An arginine projects from a helix of the target, a bacterial ABM domain-containing protein, with acidic residues beside it and a second arginine on a nearby strand. The binder facing this mixed-charge surface is an antibody Fv. All structures and binding outcomes here are computational predictions, and none comes from an assay.

Target sequence: MSQFAIFVTIKLKPGNTDAFRALILENAEAAIRDEEVCQQFQVLNDESDPDTFFFYEVYTDAAGLDKHRETPHYQKYIAASDAMIADRNIQRCTLDAVNLKG

Starting design: VH: QVQLVQSGAEVKKPGASVKVSCKAFGYLWTFAIIHWVRQAPGQGLEWVGWIELEMGETNYAQKFQGRVTMTRDTSISTAYMELSRLRSDDTAVYYCARGLGWEHGDTNLPFWGQGTMVTVSS VL: DIQMTQSPSSVSASVGDRVTIACRASQSINNQLNWYQQRPGKAPQLLIYAASNLVSGVPSRFSGSGSGTDFTLTINSLQPEDFATYYCQQGDEYPLTFGGGTKLEIK

Backbone model:
């Protein structure tokens, strides 16, 4: 069965970039460290707009995302960051291929 | 923790309208999807529709199209469901519910309000 | 719309028994099948999502299986608190639809 991915876009309210970065990096690190179902969690920041972040997250299946959202580290992240966010979008995807160097 | 608290019971006559509220507490994203599900006495569960809170996008079950209107007030983290031209078979408990996520493709519902009884009788 | 057929509509059992409840979809829903428990006068509670995944905090005596059109909820070693009504729900496409329910009663 193909892996499941999401692509998340977050736009922040002004003045929150450094605080938000710390929160999402902590969540992403914990997800990879502690969750068997989380295969990748890439955090990107838009070069032309530092208040915009993207996440590329890969799970073993769609239920993996549901499990991620039940974790203490996700709950901590969402509780602390909710007020910082001006806009949010998520695309749910089937992972068709993985192309990695090496 | 997400908690959904609904408005109190309503008694209405046929032909009237009812508006039920659902206030979210705890970790509420302004982009959450709030689903509405009803249950007639002694009967099963029936999905009515959903509203996305940020932009107000809605999706209604065909059975309710033209009679249901879902709205929200994001300043008080509250969703509303209004059902018009009520008839006796609209008597039910109306629940609001949401997922852990904030996209309409997230269709399992771990969080439910306590329910609002709407009784339609002459 | 996807029709969800639950069986049996009711079952009587004793504490300690093993119970299975079946749910059939009118078309393939892959693994997008959820199970809920509802006690009288209470809102439904999600037990299982994506056919076989237990919600955090749900006792391990609950398990789900199946894919495509045929799904099962199994309760091993029934406890007094398990006597309730159980609903399946497909989440593959809108409108979301529920099975008719299975009332589990004490024998």
């Amino acid at each position: 069965m193909s892996q499941f991915a999401i692509f998340v876009t977050i736009k922040l309210k002004p003045g929150n970039t450094d605080a938000f970065r710390a929160l999402i990096l902590e969540n992403a690190e914990a997800a990879i460290r502690d969750e068997e179902v989380c295969q990748q969690f890439q955090v990107l920041n838009d070069e032309s707009d530092p208040d915009t972040f993207f996440f590329y997250e890969v799970y073993t299946d769609a239920a993996g995302l549901d499990k991620h959202r039940e974790t203490p580290h996700y709950q901590k992240y969402i509780a602390a960051s909710d007020a910082m966010i001006a806009d949010r979008n998520i695309q749910r995807c089937t992972l068709d291929a993985v192309n990695l160097k090496g | 923790q997400v908690q959904l608290v609904q408005s109190g019971a309503e008694v209405k006559k046929p032909g009237a309208s009812v508006k039920v509220s659902c206030k979210a507490f705890g970790y509420l994203w302004t982009f959450a999807i709030i689903h509405w599900v009803r249950q007639a006495p002694g009967q099963g569960l029936e999905w009515v529709g959903w509203i996305e809170l940020e932009m107000g996008e809605t999706n209604y079950a065909q059975k309710f199209q033209g009679r249901v209107t879902m709205t929200r007030d994001t300043s008080i983290s509250t969703a509303y469901m209004e059902l018009s031209r009520l008839r006796s078979d609209d008597t039910a408990v109306y629940y609001c519910a949401r997922g852990l996520g904030w996209e309409h493709g997230d269709t399992n519902l771990p969080f439910w309000g306590q329910g609002t009884m709407v009784t339609v009788s002459s | 719309d996807i029709q969800m057929t639950q069986s049996p509509s009711s079952v009587s059992a004793s504490v300690g028994d093993r119970v299975t409840i079946a749910c059939r979809a009118s078309q393939s829903i892959n693994n997008q099948l959820n199970w809920y428990q509802q006690r009288p006068g209470k809102a439904p509670q999600l037990l299982i999502y994506a056919a076989s995944n237990l919600v955090s905090g749900v006792p391990s005596r609950f398990s789900g299986s199946g894919s495509g059109t045929d799904f099962t909820l199994t309760i091993n070693s029934l406890q007094p608190e398990d006597f309730a009504t159980y609903y399946c729900q497909q989440g593959d496409e809108y409108p979301l639809t529920f099975g008719g329910g299975t009332k589990l009663e004490i024998k």

Binder residues carry H: for the heavy chain or L: for the light chain, and target residues have no prefix. Numbering is sequential along each chain and follows no antibody scheme. Each variant is made from, and compared with, the best design so far, called the working design.

Should H:W29V be considered a predicted gain-of-binding variant?

Result: No, it is predicted to lose binding. In CDR-H1, H:W29 only grazes D82, yet with valine the antibody cannot be placed reliably on the target. So faint a contact does not explain the loss.

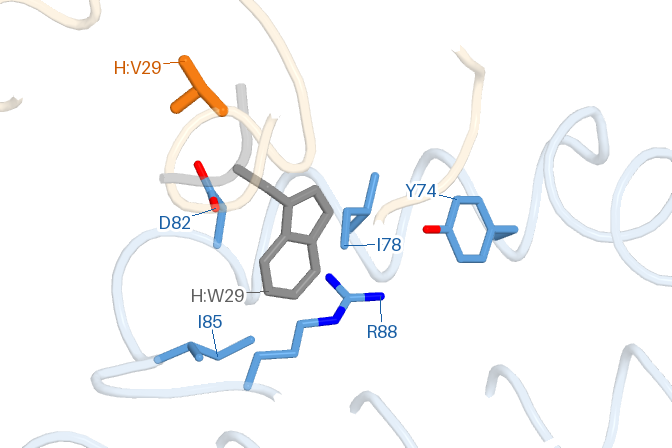
H:W29V is laid onto the earlier design's pose near I78, D82 and R88, with the old side chain gray, the new one orange and target residues blue. Here and below, any dashes link polar atoms that lie close in one sampled model; only those that persist from model to model count as bonds in the text.

In predicted binding, is H:W29L an improvement or a regression over the working design?

Result: A regression. Leucine is larger than valine, but it too leaves the binding geometry uncertain. The tryptophan may support the loop in this setting, although its light touch on D82 cannot establish that.

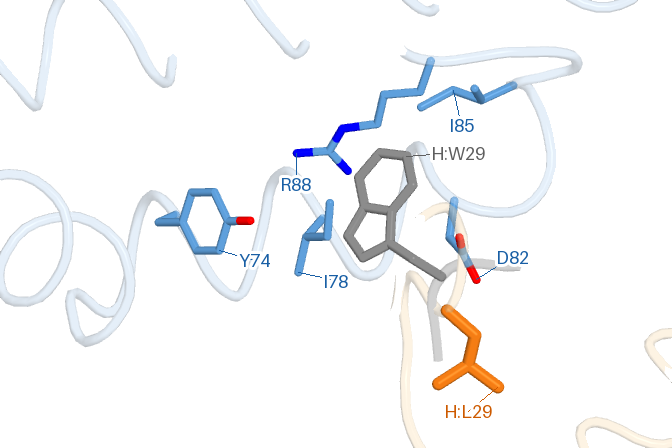
H:W29L is overlaid on the earlier pose beside I78, D82 and R88.

Is H:L100Y+H:W102Q expected to damage binding?

Result: It is; predicted binding suffers. In CDR-H3, H:L100 rests against the helical R69 and E70, while H:W102 covers the strand residues V8, R88, N89 and I90. The variant has no dependable modelled position. Tyrosine may crowd the helix, or glutamine may cover the strands poorly, but the effects cannot be separated.

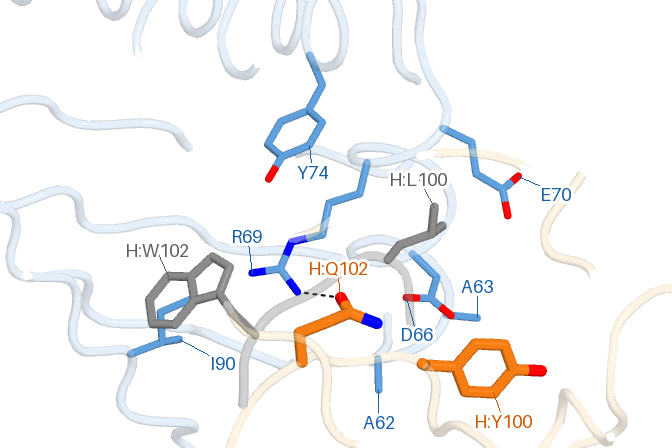
H:L100Y+H:W102Q is shown with D66, R69, E70 and I90.

Should H:E103R+H:G105P count as a predicted gain in binding?

Result: No, it is computed to lose binding. In CDR-H3, H:E103 forms salt bridges with R69 and R92 and lies against I90, while H:G105 brushes R92. The new contacts are uncertain. Arginine would bring positive charge toward positive partners, and proline could restrict the loop, so either might contribute.

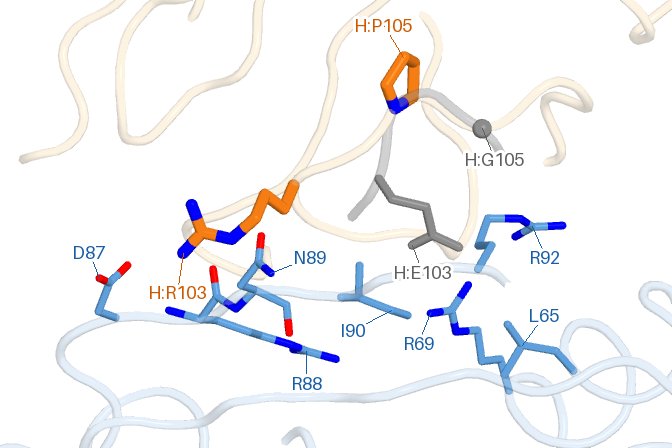
H:E103R+H:G105P is overlaid on the earlier pose near R69, I90 and R92.

For modelled binding, is H:M55K an improvement or a regression?

Result: An improvement. The CDR-H2 methionine has no consistent target partner, whereas lysine just reaches D87 on a strand. Its positive charge plausibly suits that aspartate. Elsewhere, L:Y49 gains packing against K67 and L:A50 against A63. H:M55K enters the working design.

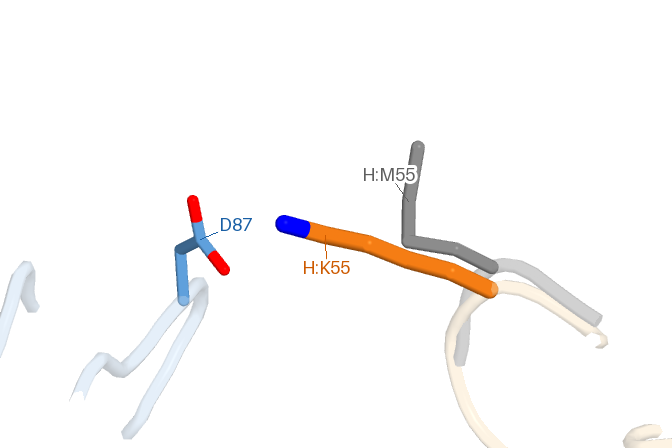
H:M55K is shown beside D87.

Does H:E103D+L:V55L damage predicted binding?

Result: It doesn't; predicted binding improves. The shorter H:D103 keeps the salt bridges to R69 and R92 and the contact with I90, though it stops packing against R92. In CDR-L2, leucine settles against E70, which valine scarcely reaches. H:T30 gains a hydrogen bond to D82 and H:L100 meets D66, while the recent contacts of L:Y49 with K67 and L:A50 with A63 disappear. Retained charge pairing with a longer reach toward E70 may explain the gain. Both substitutions are kept.

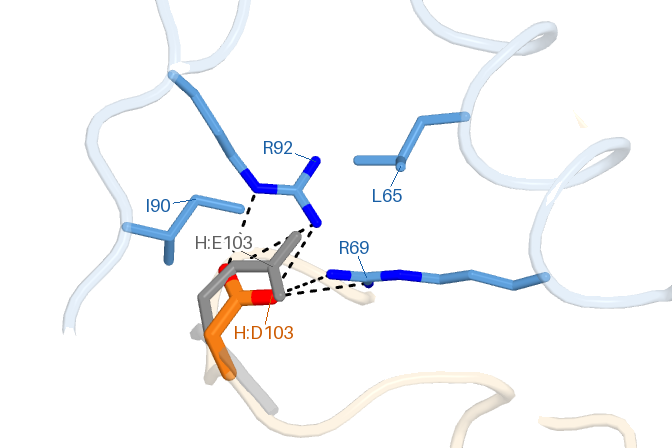
H:E103D is shown with R69, I90 and R92.

Should H:W29V+H:D106S be considered a predicted gain-of-binding variant?

Result: Yes, it is predicted to gain binding. In CDR-H3, H:D106 pairs with R69 but sits close to the similarly negative D66. Neutral serine hydrogen-bonds to R69 and R92, plausibly relieving that repulsion. H:V29 grazes D82 as tryptophan does, and L:Y49 regains K67. Since H:W29V alone fares worse in the starting design, serine is the likelier contributor, but the background has changed and it is not tested alone. Both are carried forward.

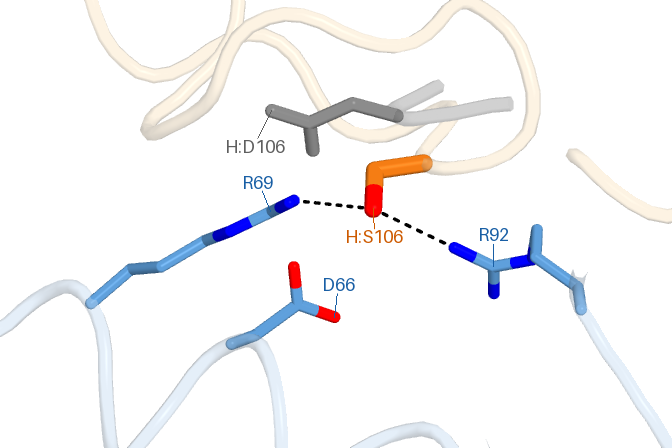
H:D106S is shown with D66, R69 and R92.

In computed binding, is H:F31E+L:Y49R an improvement or a regression?

Result: A large regression. In CDR-H1, H:F31 lies against I85, D87 and R88. Glutamate keeps contact with R88 and forms a salt bridge to it, but puts negative charge near D87. The framework residue L:Y49 spans A63, D66, K67 and E70, hydrogen-bonding to E70 and the K67 backbone. Arginine pairs with D66 and E70 but packs only against D66. L:N53 also loses K67, and L:L55 loses E70. The new salt bridges apparently cannot repay these costs.

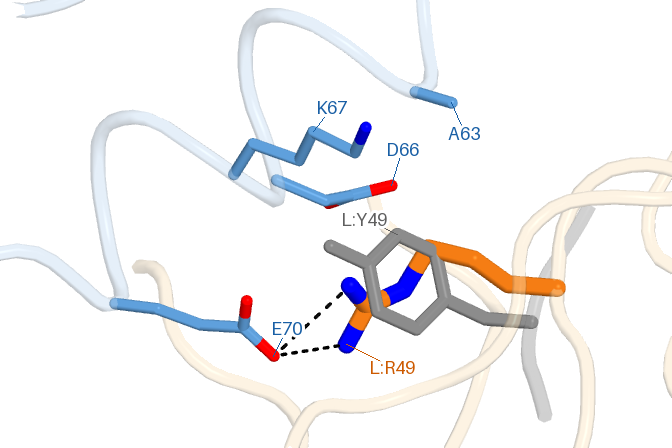
L:Y49R is shown with A63, D66, K67 and E70.

Is H:L28G+H:E52Q expected to damage binding?

Result: It isn't; predicted binding improves. In CDR-H1, glycine gives up leucine's packing against I78 and its backbone hydrogen bond to D82, and merely skims I78. Neighbouring H:Y27 gains a hydrogen bond to Q75. In CDR-H2, neither H:E52 nor H:Q52 contacts the target consistently. A more flexible loop or the removal of a negative charge could help, but the contacts do not settle the cause. Both substitutions join the working design.

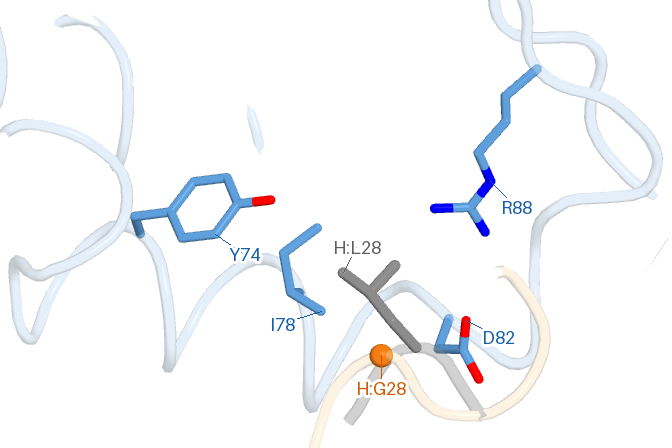
H:L28G is shown with Y74, I78 and D82.

Should L:L55K count as a predicted gain in binding?

Result: No, it is modelled as losing binding. Leucine sits against E70, whereas lysine hardly reaches it and forms no salt bridge despite its opposite charge. H:S106 gains a hydrogen bond to D66, but the lost packing seems to matter more.

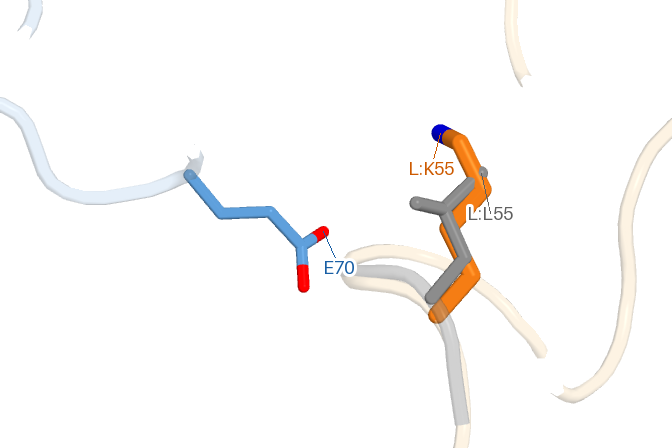
L:L55K is shown beside E70.

In predicted binding, is H:G28S+H:G105F an improvement or a regression?

Result: A large regression. Serine now nestles against I78 and phenylalanine against R92, residues that the glycines only brush. These added contacts do not explain the decline. One or both loops may need a backbone shape that glycine adopts more easily.

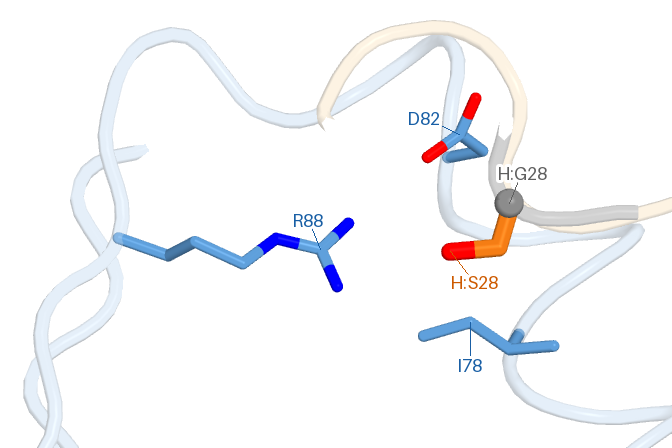
H:G28S is shown with I78, D82 and R88.

Does H:K55Y damage modelled binding?

Result: It does; predicted binding suffers greatly. In the working design, H:K55 now forms a salt bridge with D87. Tyrosine cannot supply that charge, and the variant yields no trustworthy arrangement on the target. Together with lysine's advantage over methionine, this suggests that the position prefers a positive side chain.

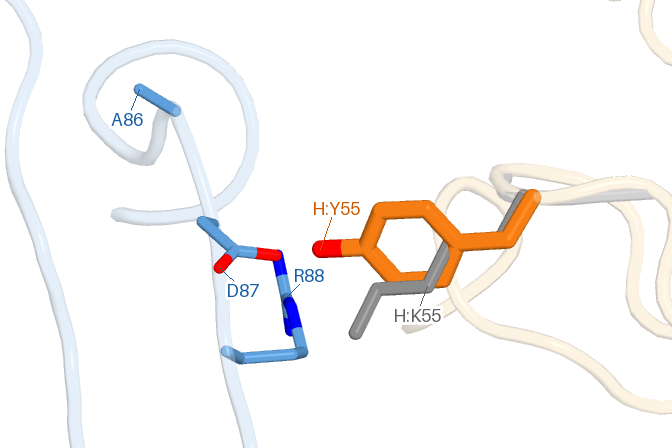
H:K55Y is overlaid on the earlier pose near A86, D87 and R88.

Should H:Y27N+H:F31Q be considered a predicted gain-of-binding variant?

Result: No, predicted binding falls sharply. H:Y27 lies along the helical Q75, I78 and A79 and hydrogen-bonds to Q75, while H:F31 leans on R88. With amides replacing both rings, the antibody's placement is uncertain. Loss of aromatic surface in CDR-H1 is a plausible cause, though each position's share is unknown.

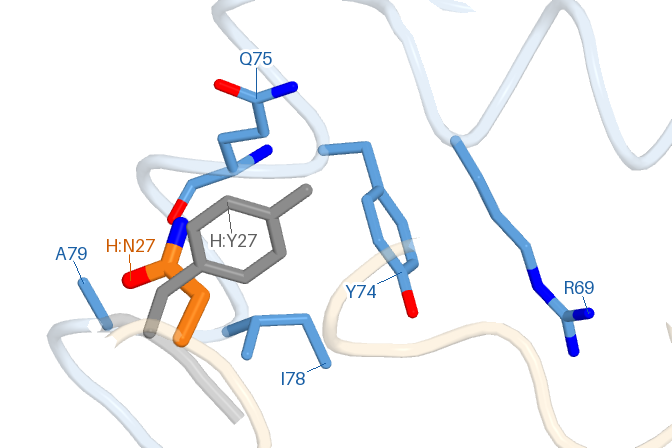
H:Y27N is overlaid on the earlier pose near Q75, I78 and A79.

For computed binding, is H:Y27L+H:S106R an improvement or a regression?

Result: A large regression. Leucine keeps the packing along Q75, I78 and A79 but lacks the hydrogen bond to Q75. Arginine reaches A62, gives up serine's hydrogen bonds to R69 and R92, and brings positive charge near R92. H:L100 and H:N108 lose their contacts with D66, while H:E54 gains a salt bridge to R88. Both repulsion and lost hydrogen bonding may contribute.

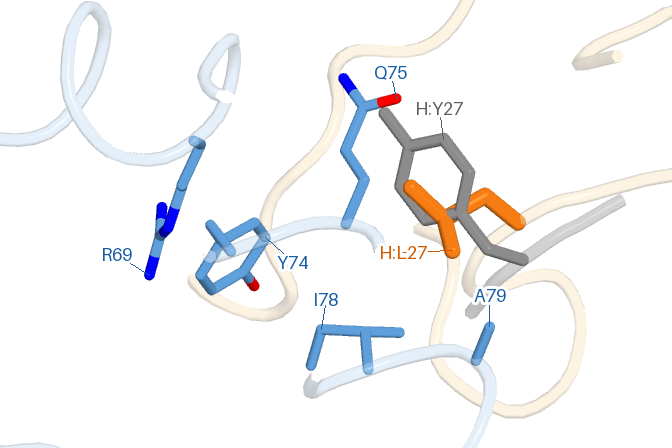
H:Y27L is shown with Q75, I78 and A79.

Is L:Y49W+L:N53V expected to damage binding?

Result: It is; predicted binding suffers severely. Tryptophan keeps A63 and D66 and adds K67, but loses tyrosine's packing and hydrogen bond with E70. In CDR-L2, valine stays against K67 without asparagine's hydrogen bond. H:Y27 also loses A79, although H:E54 pairs with R88 and H:S106 bonds to D66. This helix appears to need polar partners as well as packing.

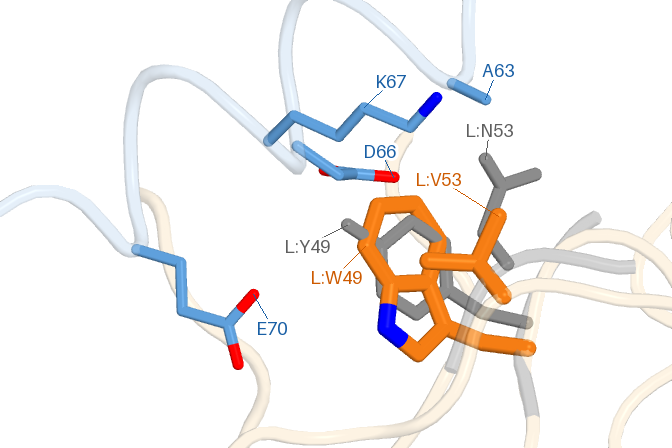
L:Y49W+L:N53V is shown with A63, D66, K67 and E70.

The best design overall carries H:L28G+H:W29V+H:E52Q+H:M55K+H:E103D+H:D106S+L:V55L. It is predicted to bind far better than the start, and its interface is modelled with confidence.

Final design: VH: QVQLVQSGAEVKKPGASVKVSCKAFGYGVTFAIIHWVRQAPGQGLEWVGWIQLEKGETNYAQKFQGRVTMTRDTSISTAYMELSRLRSDDTAVYYCARGLGWDHGSTNLPFWGQGTMVTVSS VL: DIQMTQSPSSVSASVGDRVTIACRASQSINNQLNWYQQRPGKAPQLLIYAASNLLSGVPSRFSGSGSGTDFTLTINSLQPEDFATYYCQQGDEYPLTFGGGTKLEIK

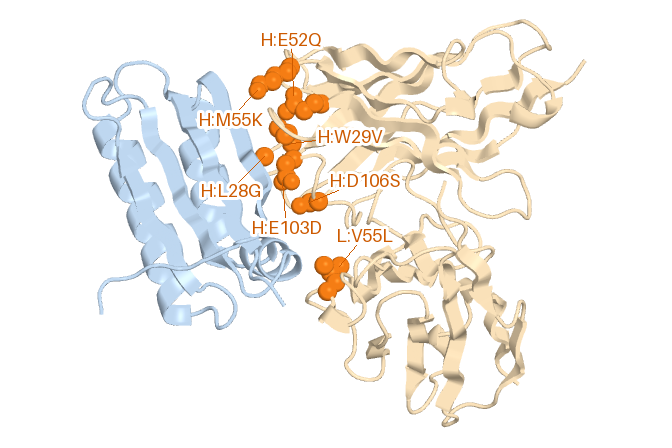
The whole final complex is shown with the target pale blue, the binder pale orange and side chains that differ from the start as orange spheres.

Against this target, the predictions favor a CDR-H3 that meets R69 and R92 with an acid at H:103 and a small, neutral hydrogen-bonding residue at H:106. Around them, H:L100 packs against the helix, H:W102 covers the strands and H:N108 bonds to D66. They also favor lysine at H:55 facing D87, tyrosine at H:27 along Q75 to A79, and phenylalanine at H:31 on R88, with H:T30 bonding to D82. On the light chain, L:Y49 and L:N53 combine packing with hydrogen bonds, while leucine at L:55 and the L:S56 backbone meet E70.

The predictions disfavor charges placed beside like charges, replacing the glycines at H:28 and H:105, and trading hydrogen-bonding side chains for greasier ones. Many of these preferences are inferred from paired substitutions, so they are less certain than those at H:55 and L:55, which single substitutions support.